The target was a bacterial DUF1579 domain-containing protein.

Target sequence: MADVPQRNDQHYALKVFFGKWSAHGTSFGGTGQTGDDPKGNGQPWVSTHEASWHTGRFFILQDERADIAGHRFDTYSILGVDDDGSYFSRSVENHGFYRDYKVTREGDRWRFNGVTERATVNFENEGKRQVWTWEWKPGNDWLPLCDRVADKVF

Starting binder sequence: MKRFDNLEEIKAEARRQVRIVKERGGTEADIRAAMYRIYRDNNMSTLPKFFMQLDALKAFRAR

Here is the predicted structure of the unmutated complex.
């Protein structure tokens, strides 16, 4: 018989994402990016995201609303613990794209690892600040995609 | 069909496809199809996909 899922310390650790966040930063993944100077033509990123527990508190659901270089990007994400005990994240966004990440945690540092995108977030200021670094892989090399800082609103 | 080694080659192919579609009298739908093949073959991230398509359409519309 399959066991009934039970919440554990892994699920509890996801609470660091909970809340409403206001973020700003720089996107580098526009058409002005070059391999020789991959951060040289950054564009502004301004966003908010709100993360809450889904019913039953096994998963975090996150709604992000971003303005990137004057264009709207809305991303909905699920964070959780997979059947094999690893973390995962899945997101969809308003231009019809979706992504999957394997997620790992070391203390206040979380890493999101996808096929063509990856990120590190460091939680700072007693969990009230997220410091994000995103990269993408156009060909053989990882290039910066965006850097941003999110501060908890409440 | 074609995977490139770096960002510069991807951008060059996008420009080449815009030129080809213009020369044959193609449409914006042909631009989107060409950009989609580049996205697919090179596993591009969301932001670069969006901006590359935007710029390709701008270049297609230009004289």
């Amino acid at each position: 018989m399959a066991d009934v899922p039970q919440r554990n310390d892994q699920h509890y650790a996801l609470k660091v994402f909970f809340g409403k966040w206001s973020a700003h930063g720089t996107s580098f993944g526009g058409t002005g990016q070059t391999g020789d100077d991959p951060k040289g033509n950054g564009q502004p990123w301004v966003s908010t995201h709100e993360a809450s527990w889904h019913t039953g508190r096994f998963f975090i659901l996150q709604d992000e609303r971003a303005d990137i270089a004057g264009h709207r990007f809305d991303t909905y994400s699920i964070l959780g613990v997979d059947d094999d005990g690893s973390y995962f994240s899945r997101s969809v966004e308003n231009h019809g794209f979706y992504r999957d990440y394997k997620v790992t945690r070391e203390g206040d540092r979380w890493r999101f690892n996808g096929v063509t995108e990856r990120a590190t977030v460091n939680f700072e200021n007693e969990g009230k600040r997220q410091v994000w670094t995103w990269e993408w892989k156009p060909g053989n090399d990882w290039l910066p995609l965006c850097d941003r800082v999110a501060d908890k609103v409440f | 069909m074609k995977r490139f080694d770096n960002l510069e080659e991807i951008k060059a192919e996008a420009r080449r496809q815009v030129r080809i579609v213009k020369e044959r009298g193609g449409t914006e739908a042909d631009i989107r199809a060409a950009m989609y093949r580049i996205y697919r073959d090179n596993n591009m991230s969301t932001l670069p996909k969006f901006f590359m398509q935007l710029d390709a359409l701008k270049a297609f519309r230009a004289r």

All structures and changes in binding described here were predicted by computation, and none was measured.

The first trial changed binder threonine 46 to histidine, and the variant matched the starting design in silico. In helix 3, Thr46 had packed against target Glu93 and Phe97 while its backbone hydrogen-bonded to Glu117. Histidine kept the Phe97 and Glu117 contacts and exchanged Glu93 for packing and a hydrogen bond with target Arg99, apparently an even trade. The starting design remained the template, the best design so far and the basis for further edits.

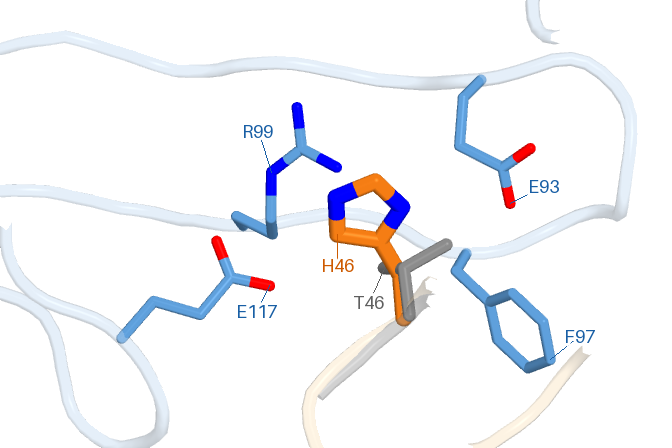
Binder threonine 46 to histidine, with the old side chain in gray, the new one in orange and target Glu93, Phe97, Arg99 and Glu117 in blue. Each close-up shows one of several predicted models, with close polar atoms joined by dashes; some don't hold up in repeat predictions, and the text doesn't count them.

Changing aspartate 5 to glycine also left performance level with the template. This binder loop residue bonded to target Asn140 backbone to backbone, an interaction that glycine preserved, which probably explains why the side chain was dispensable. The edit was not retained.

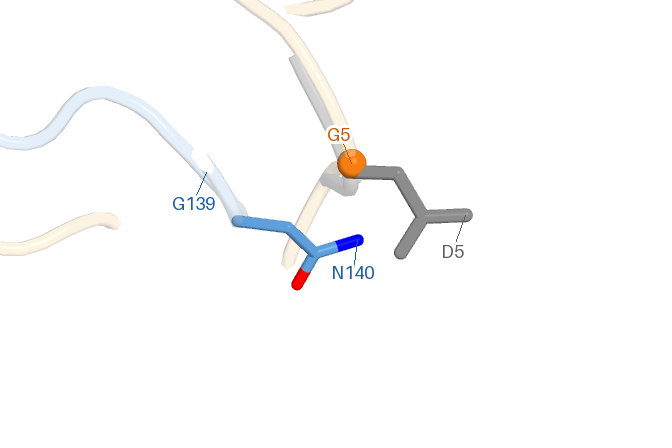
Binder aspartate 5 to glycine, beside target Gly139 and Asn140.

The third trial combined arginine 3 to glycine, leucine 7 to phenylalanine, phenylalanine 50 to asparagine and phenylalanine 51 to arginine. It severely underperformed in silico and yielded no reliable bound arrangement. In the template, Leu7 of helix 1 lay against target Gln33, Trp136, Pro138 and Leu143, while binder Phe50 and Phe51 in helix 3 covered target His71 and Phe73. Replacing those aromatic rings with polar groups plausibly removed important packing, although no edit could be blamed individually.

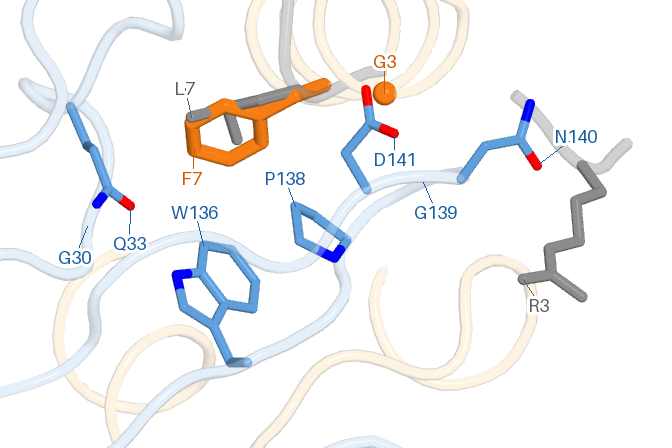
Binder leucine 7 to phenylalanine and arginine 3 to glycine, near target Gln33, Trp136, Pro138 and Gly139.

Leucine 47 to isoleucine and leucine 54 to arginine, both in helix 3, together outperformed the template in silico. Isoleucine, which branches closer to the backbone, stayed against target Ile68 and Phe73 but touched Trp45 in place of Leu145. Binder Arg54 hydrogen-bonded to target His71, which leucine had only grazed. This trial alone could not separate their contributions, and both edits entered the template.

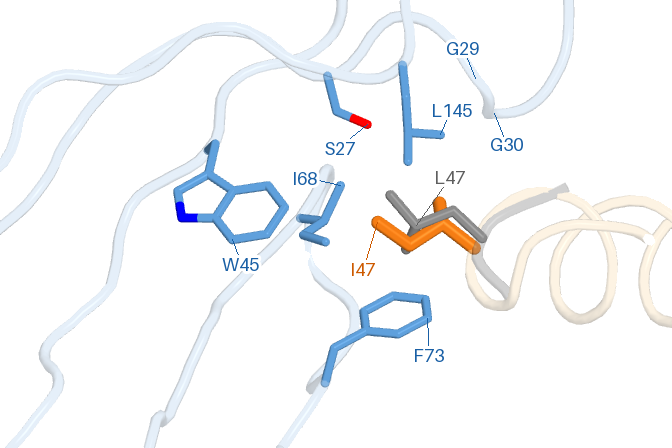
Binder leucine 47 to isoleucine, among target Trp45, Ile68, Phe73 and Leu145.

With lysine 11 to arginine and methionine 44 to glutamate, the design underperformed the new template. Binder Arg11 extended the lysine's hydrogen bonding from the backbone of target Gln33 to Gly30 and Thr31 as well. In the binder loop before helix 3, however, Glu44 lost the methionine's packing against target Trp136, and its backbone bond moved from Arg99 to Thr116. The added polar contacts may have been poor compensation for uncovering an aromatic surface.

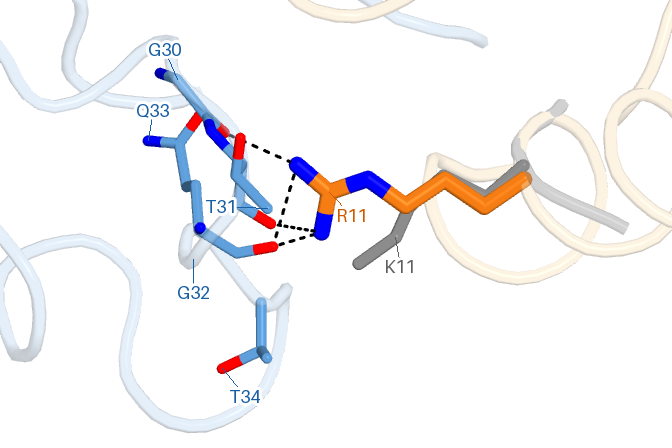
Binder lysine 11 to arginine, alongside target Gly30, Thr31 and Gln33.

The sixth trial introduced leucine 7 to methionine, glutamate 8 to histidine, asparagine 43 to tyrosine and isoleucine 47 to leucine, and it underperformed by a wide margin. The binder could not be placed with confidence. Its Glu8 had bonded to the backbone of target Gly35, and its Asn43 had rested against target Thr116. Since Leu47 had been accommodated in the starting design, the other edits were likelier causes of the disruption.

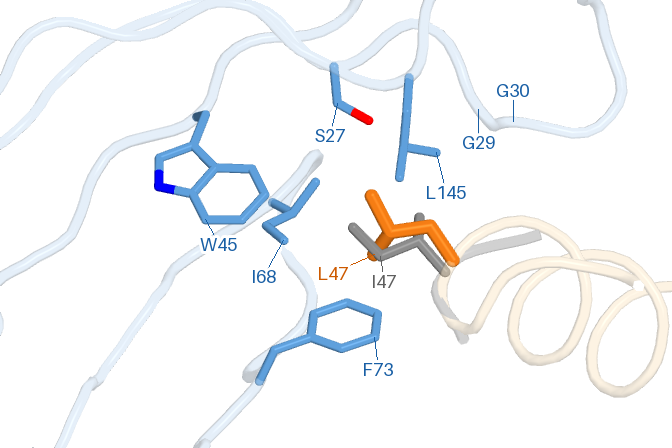
Binder isoleucine 47 to leucine, with target Trp45, Ile68, Phe73 and Leu145.

A variant carrying aspartate 5 to phenylalanine, glutamate 8 to arginine, asparagine 42 to arginine and lysine 49 to glutamate greatly underperformed in silico. Binder Phe5 kept the backbone bond to target Asn140, and binder Arg42 made only glancing contacts. Glu49 still lay against target Phe97 and removed a positive charge near target Arg99, ordinarily a favorable change. Any benefit may have been outweighed by the hydrogen bonds lost from binder position 8 to target Gly35 and from the binder's Thr46 backbone to target Glu117.

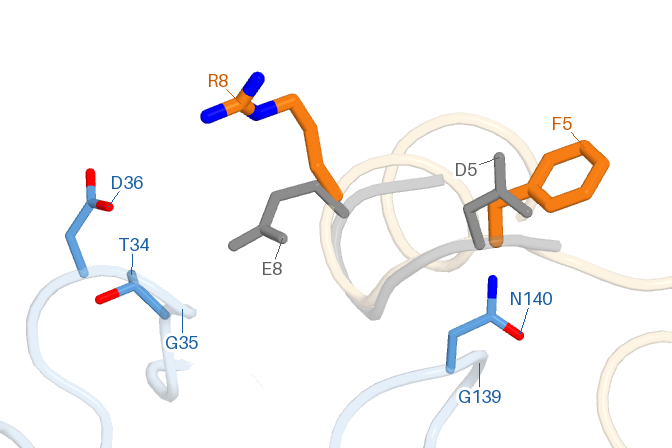
Binder aspartate 5 to phenylalanine and glutamate 8 to arginine, near target Thr34, Gly35, Asp36 and Asn140.

Pairing asparagine 42 to tryptophan with serine 45 to glutamine produced a design that underperformed heavily. Trp42, in helix 2, gained packing against target Trp136 and Pro138. Binder Ser45, however, had hydrogen-bonded to target Glu117 and nestled against Trp136 and Leu145, whereas glutamine only brushed the surface. The backbone bond from binder Thr46 to Glu117 also disappeared, suggesting that the longer side chain did not fit where the loop entered helix 3.

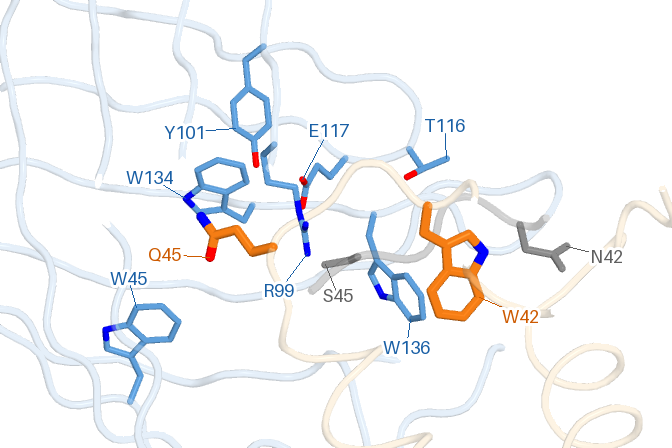
Binder serine 45 to glutamine and asparagine 42 to tryptophan, with the old binder laid onto the new pose near target Arg99, Thr116, Glu117 and Trp136.

The ninth trial, isoleucine 10 to leucine with proline 48 to alanine, underperformed the template. Binder Leu10 scarcely reached target Pro138, against which isoleucine had packed. Binder Pro48 had fitted against target Gly29, Trp136 and Leu145, but alanine retained only Trp136. Both edits thus loosened nonpolar packing, and either could have caused the decline despite contacts gained elsewhere.

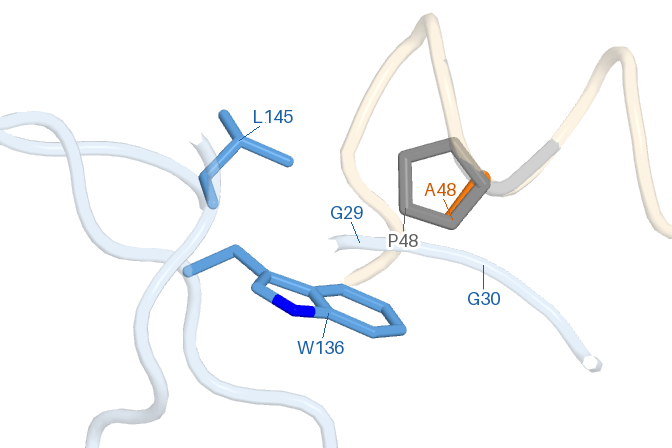
Binder proline 48 to alanine, beside target Gly29, Gly30, Trp136 and Leu145.

Leucine 7 to isoleucine, isoleucine 10 to glycine, isoleucine 47 to phenylalanine and phenylalanine 50 to histidine together underperformed drastically in silico. No dependable complex emerged, leaving the new contacts unknown. The edits altered both the helix 1 surface facing target Pro138 and the helix 3 surface facing target Phe73. Glycine may also have destabilized helix 1.

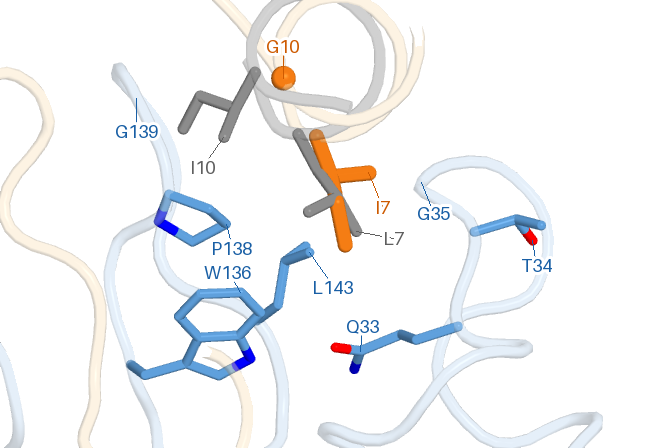
Binder leucine 7 to isoleucine and isoleucine 10 to glycine, near target Gln33, Trp136, Pro138 and Leu143.

Reverting arginine 54 to leucine gave a design on a par with the template, although the hydrogen bond to target His71 was lost. This variant differed from the starting binder only by Ile47, so the gain in the fourth trial appeared to come mainly from the isoleucine. The template kept Arg54.

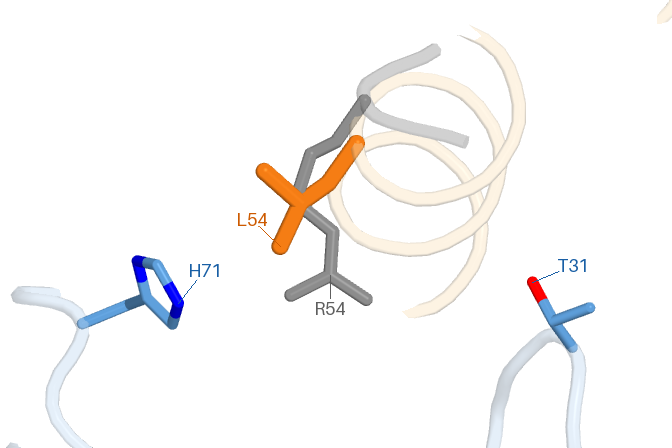
Binder arginine 54 to leucine, next to target Thr31 and His71.

The twelfth trial combined aspartate 5 to proline, leucine 7 to alanine, asparagine 43 to serine and aspartate 55 to lysine, and underperformed in silico. Proline, which has no backbone amide hydrogen, lost the bond to target Asn140. Binder Ala7 still touched target Trp136 and Pro138 but fell short of Gln33 and Leu143, and binder Ser43 largely withdrew from target Thr116. Lys55 preserved packing with target Thr31. The cost may have been cumulative, especially as binder Thr46 again lost its bond to target Glu117.

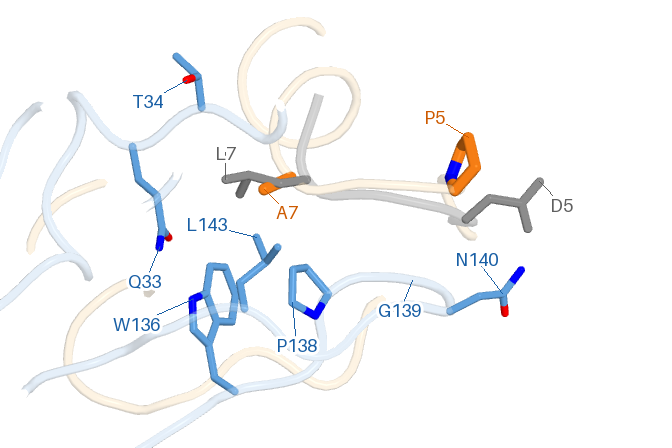
Binder leucine 7 to alanine and aspartate 5 to proline, with target Gln33, Trp136, Pro138, Asn140 and Leu143.

On its own, asparagine 42 to glutamine outperformed the template in silico. Binder Asn42 had only skimmed target Lys137, and glutamine made no persistent contact. Elsewhere, binder Thr46 gained a hydrogen bond to target Arg99, while binder Ile47 left target Trp45. These shifts did not clearly explain the gain, although glutamine's greater preference for helices may have helped. Gln42 was carried forward.

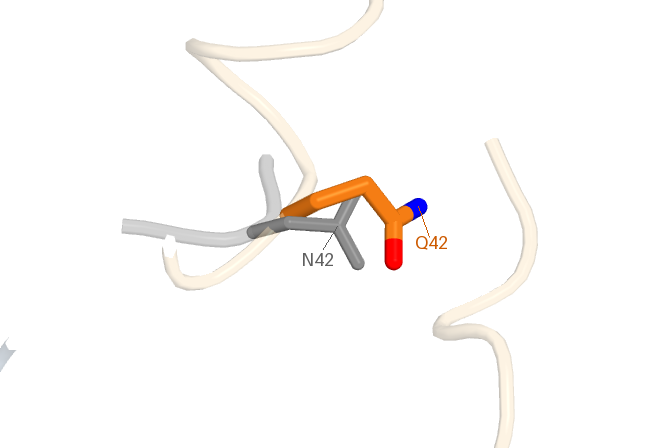
Binder asparagine 42 to glutamine, with no target residue close enough to be drawn.

When methionine 44 was changed to threonine, the design underperformed the updated template. Threonine hydrogen-bonded to target Thr116 but gave up the packing against Trp136, and neighboring binder Asn43 and Ser45 lost contacts with target Lys137 and Leu145, respectively. As with glutamate earlier, a polar residue seemed a poor substitute for methionine's flexible, nonpolar reach toward the indole ring.

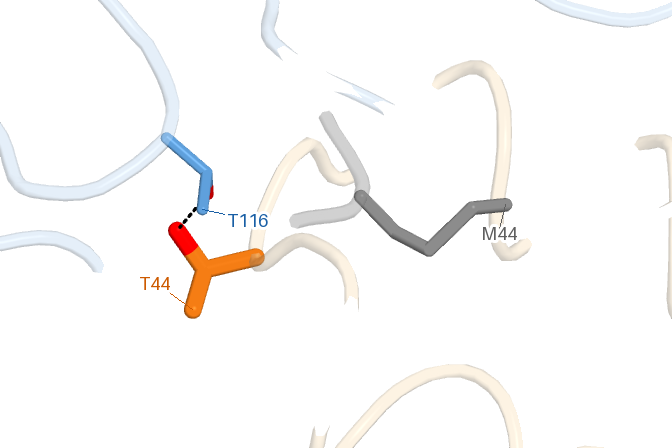
Binder methionine 44 to threonine, with the old binder laid onto the new pose beside target Thr116.

Isoleucine 10 to glutamate, made with aspartate 55 to isoleucine, underperformed severely and left the binder's position uncertain. The first edit put a charge where the binder had packed against target Pro138, and the second removed a side chain that hydrogen-bonded to target Thr31. Either mismatch in polarity could have been responsible.

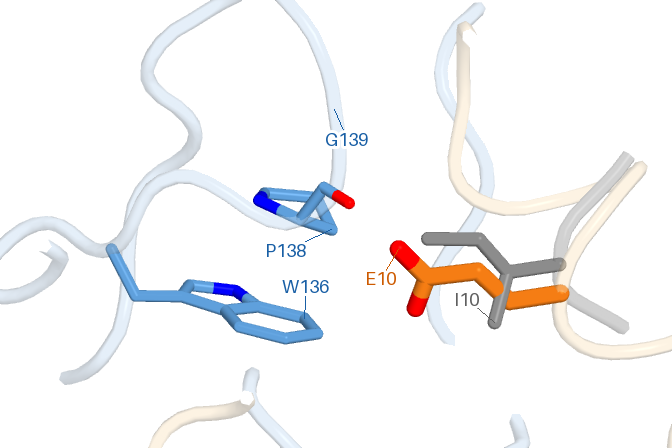
Binder isoleucine 10 to glutamate, near target Trp136, Pro138 and Gly139.

In the sixteenth trial, methionine 44 to arginine and serine 45 to aspartate greatly underperformed in silico. Binder Arg44 lay against target Tyr98 instead of Trp136. Binder Asp45 replaced the serine's hydrogen bond to target Glu117 with a negative charge close to that carboxylate. Repulsion probably compounded the lost packing, though the two effects were not separated.

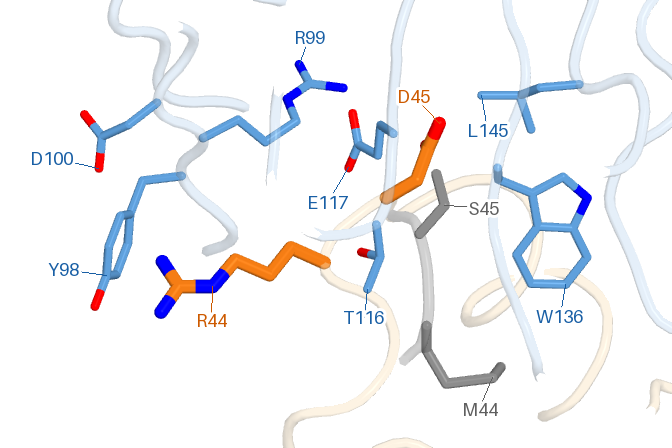
Binder serine 45 to aspartate and methionine 44 to arginine, among target Tyr98, Thr116, Glu117 and Trp136.

Changing arginine 54 to proline made the design underperform by a large margin. The hydrogen bond to target His71 vanished, but leucine had lost it without penalty. More probably, proline distorted helix 3, since it cannot donate the backbone hydrogen bond expected this far into a helix. Consistent with a wider shift, binder Tyr39 and Ser45 lost their packing against target Phe97 and Leu145, respectively.

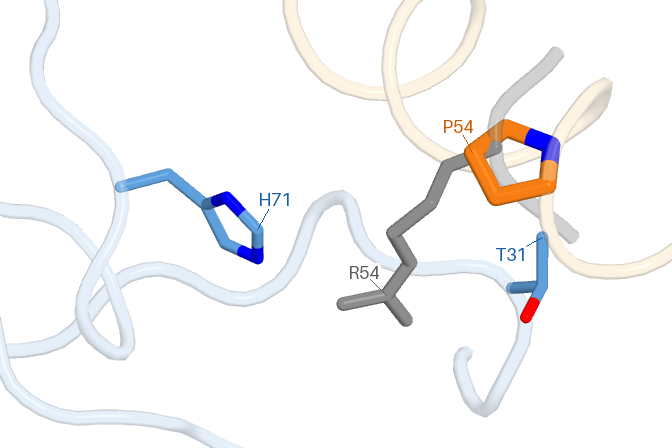
Binder arginine 54 to proline, beside target Thr31 and His71.

Serine 45 to asparagine underperformed in silico. Asparagine reproduced the serine's contacts with target Glu117, Trp136 and Leu145, yet binder Thr46 lost its backbone bond to Glu117 and binder Tyr39 left target Phe97. Although other contacts formed, even this modest enlargement appeared to displace the surrounding backbone.

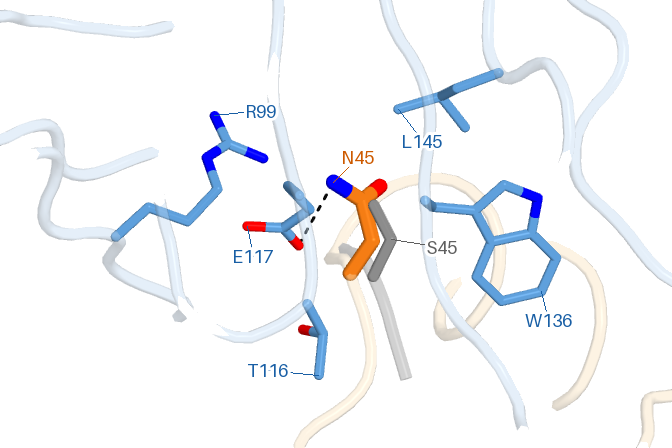
Binder serine 45 to asparagine, with target Glu117, Trp136 and Leu145.

The nineteenth trial combined isoleucine 31 to valine, arginine 40 to glutamate, lysine 49 to arginine and phenylalanine 50 to tyrosine, and outperformed the template in silico. Binder positions 31 and 40, in helix 2, had no lasting target contact before or after, and Arg49 lay against target Phe97 as lysine had. Binder Tyr50 preserved the ring's packing with target His71, Phe73 and His95 while adding a hydrogen bond to His71. That bond offered a plausible explanation, but no variant isolated it, and all four edits were retained.

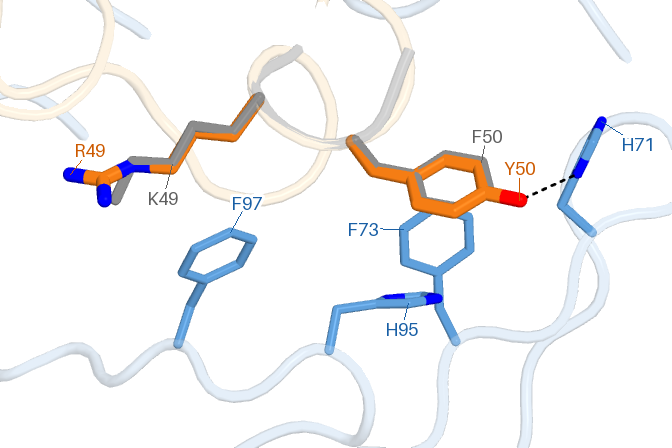
Binder phenylalanine 50 to tyrosine and lysine 49 to arginine, against target His71, Phe73, His95 and Phe97.

This design was the best overall and far outperformed the starting binder in silico, carrying Val31, Glu40, Gln42, Ile47, Arg49, Tyr50 and Arg54.

Final binder sequence: MKRFDNLEEIKAEARRQVRIVKERGGTEADVRAAMYRIYEDQNMSTIPRYFMQRDALKAFRAR

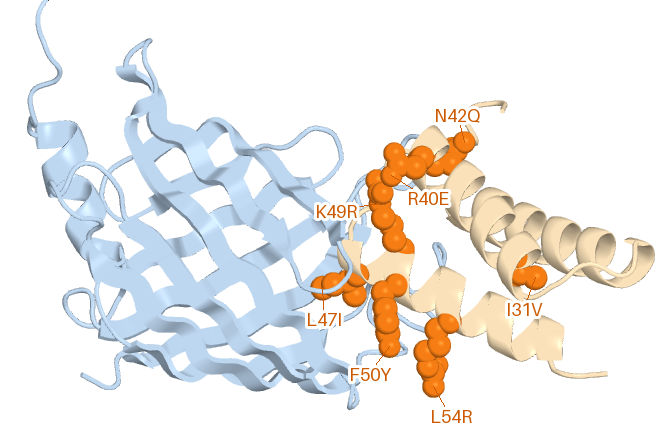
The whole final complex, with the target in pale blue, the binder in pale orange and the side chains that differ from the start as orange spheres.

Against this target, the predictions favored a binder whose helix 3 and preceding loop fitted closely onto a largely aromatic and nonpolar surface. In the loop, they preferred methionine at position 44 against target Trp136, and a small, uncharged hydrogen-bond donor, serine, at 45 against target Glu117. Position 46 accepted threonine or histidine, but every variant seen to lose its backbone bond to Glu117 underperformed. Further along the helix, isoleucine was favored at 47 against target Ile68 and Phe73.

Evidence from combined edits, and therefore less certain, supported binder proline at 48 against target Trp136 and Leu145, and aromatic rings at 50 and 51 against target His71 and Phe73, with tyrosine at 50. It likewise supported binder Leu7 and Ile10 around target Pro138, and binder Glu8 bonded to target Gly35. Away from the main contacts, glutamine was preferred at binder position 42, while 5 tolerated glycine and 54 tolerated leucine. The predictions disfavored larger or acidic residues at 45, polar replacements at 44, proline at 54, and combinations that gave up close nonpolar packing, even when they added hydrogen bonds.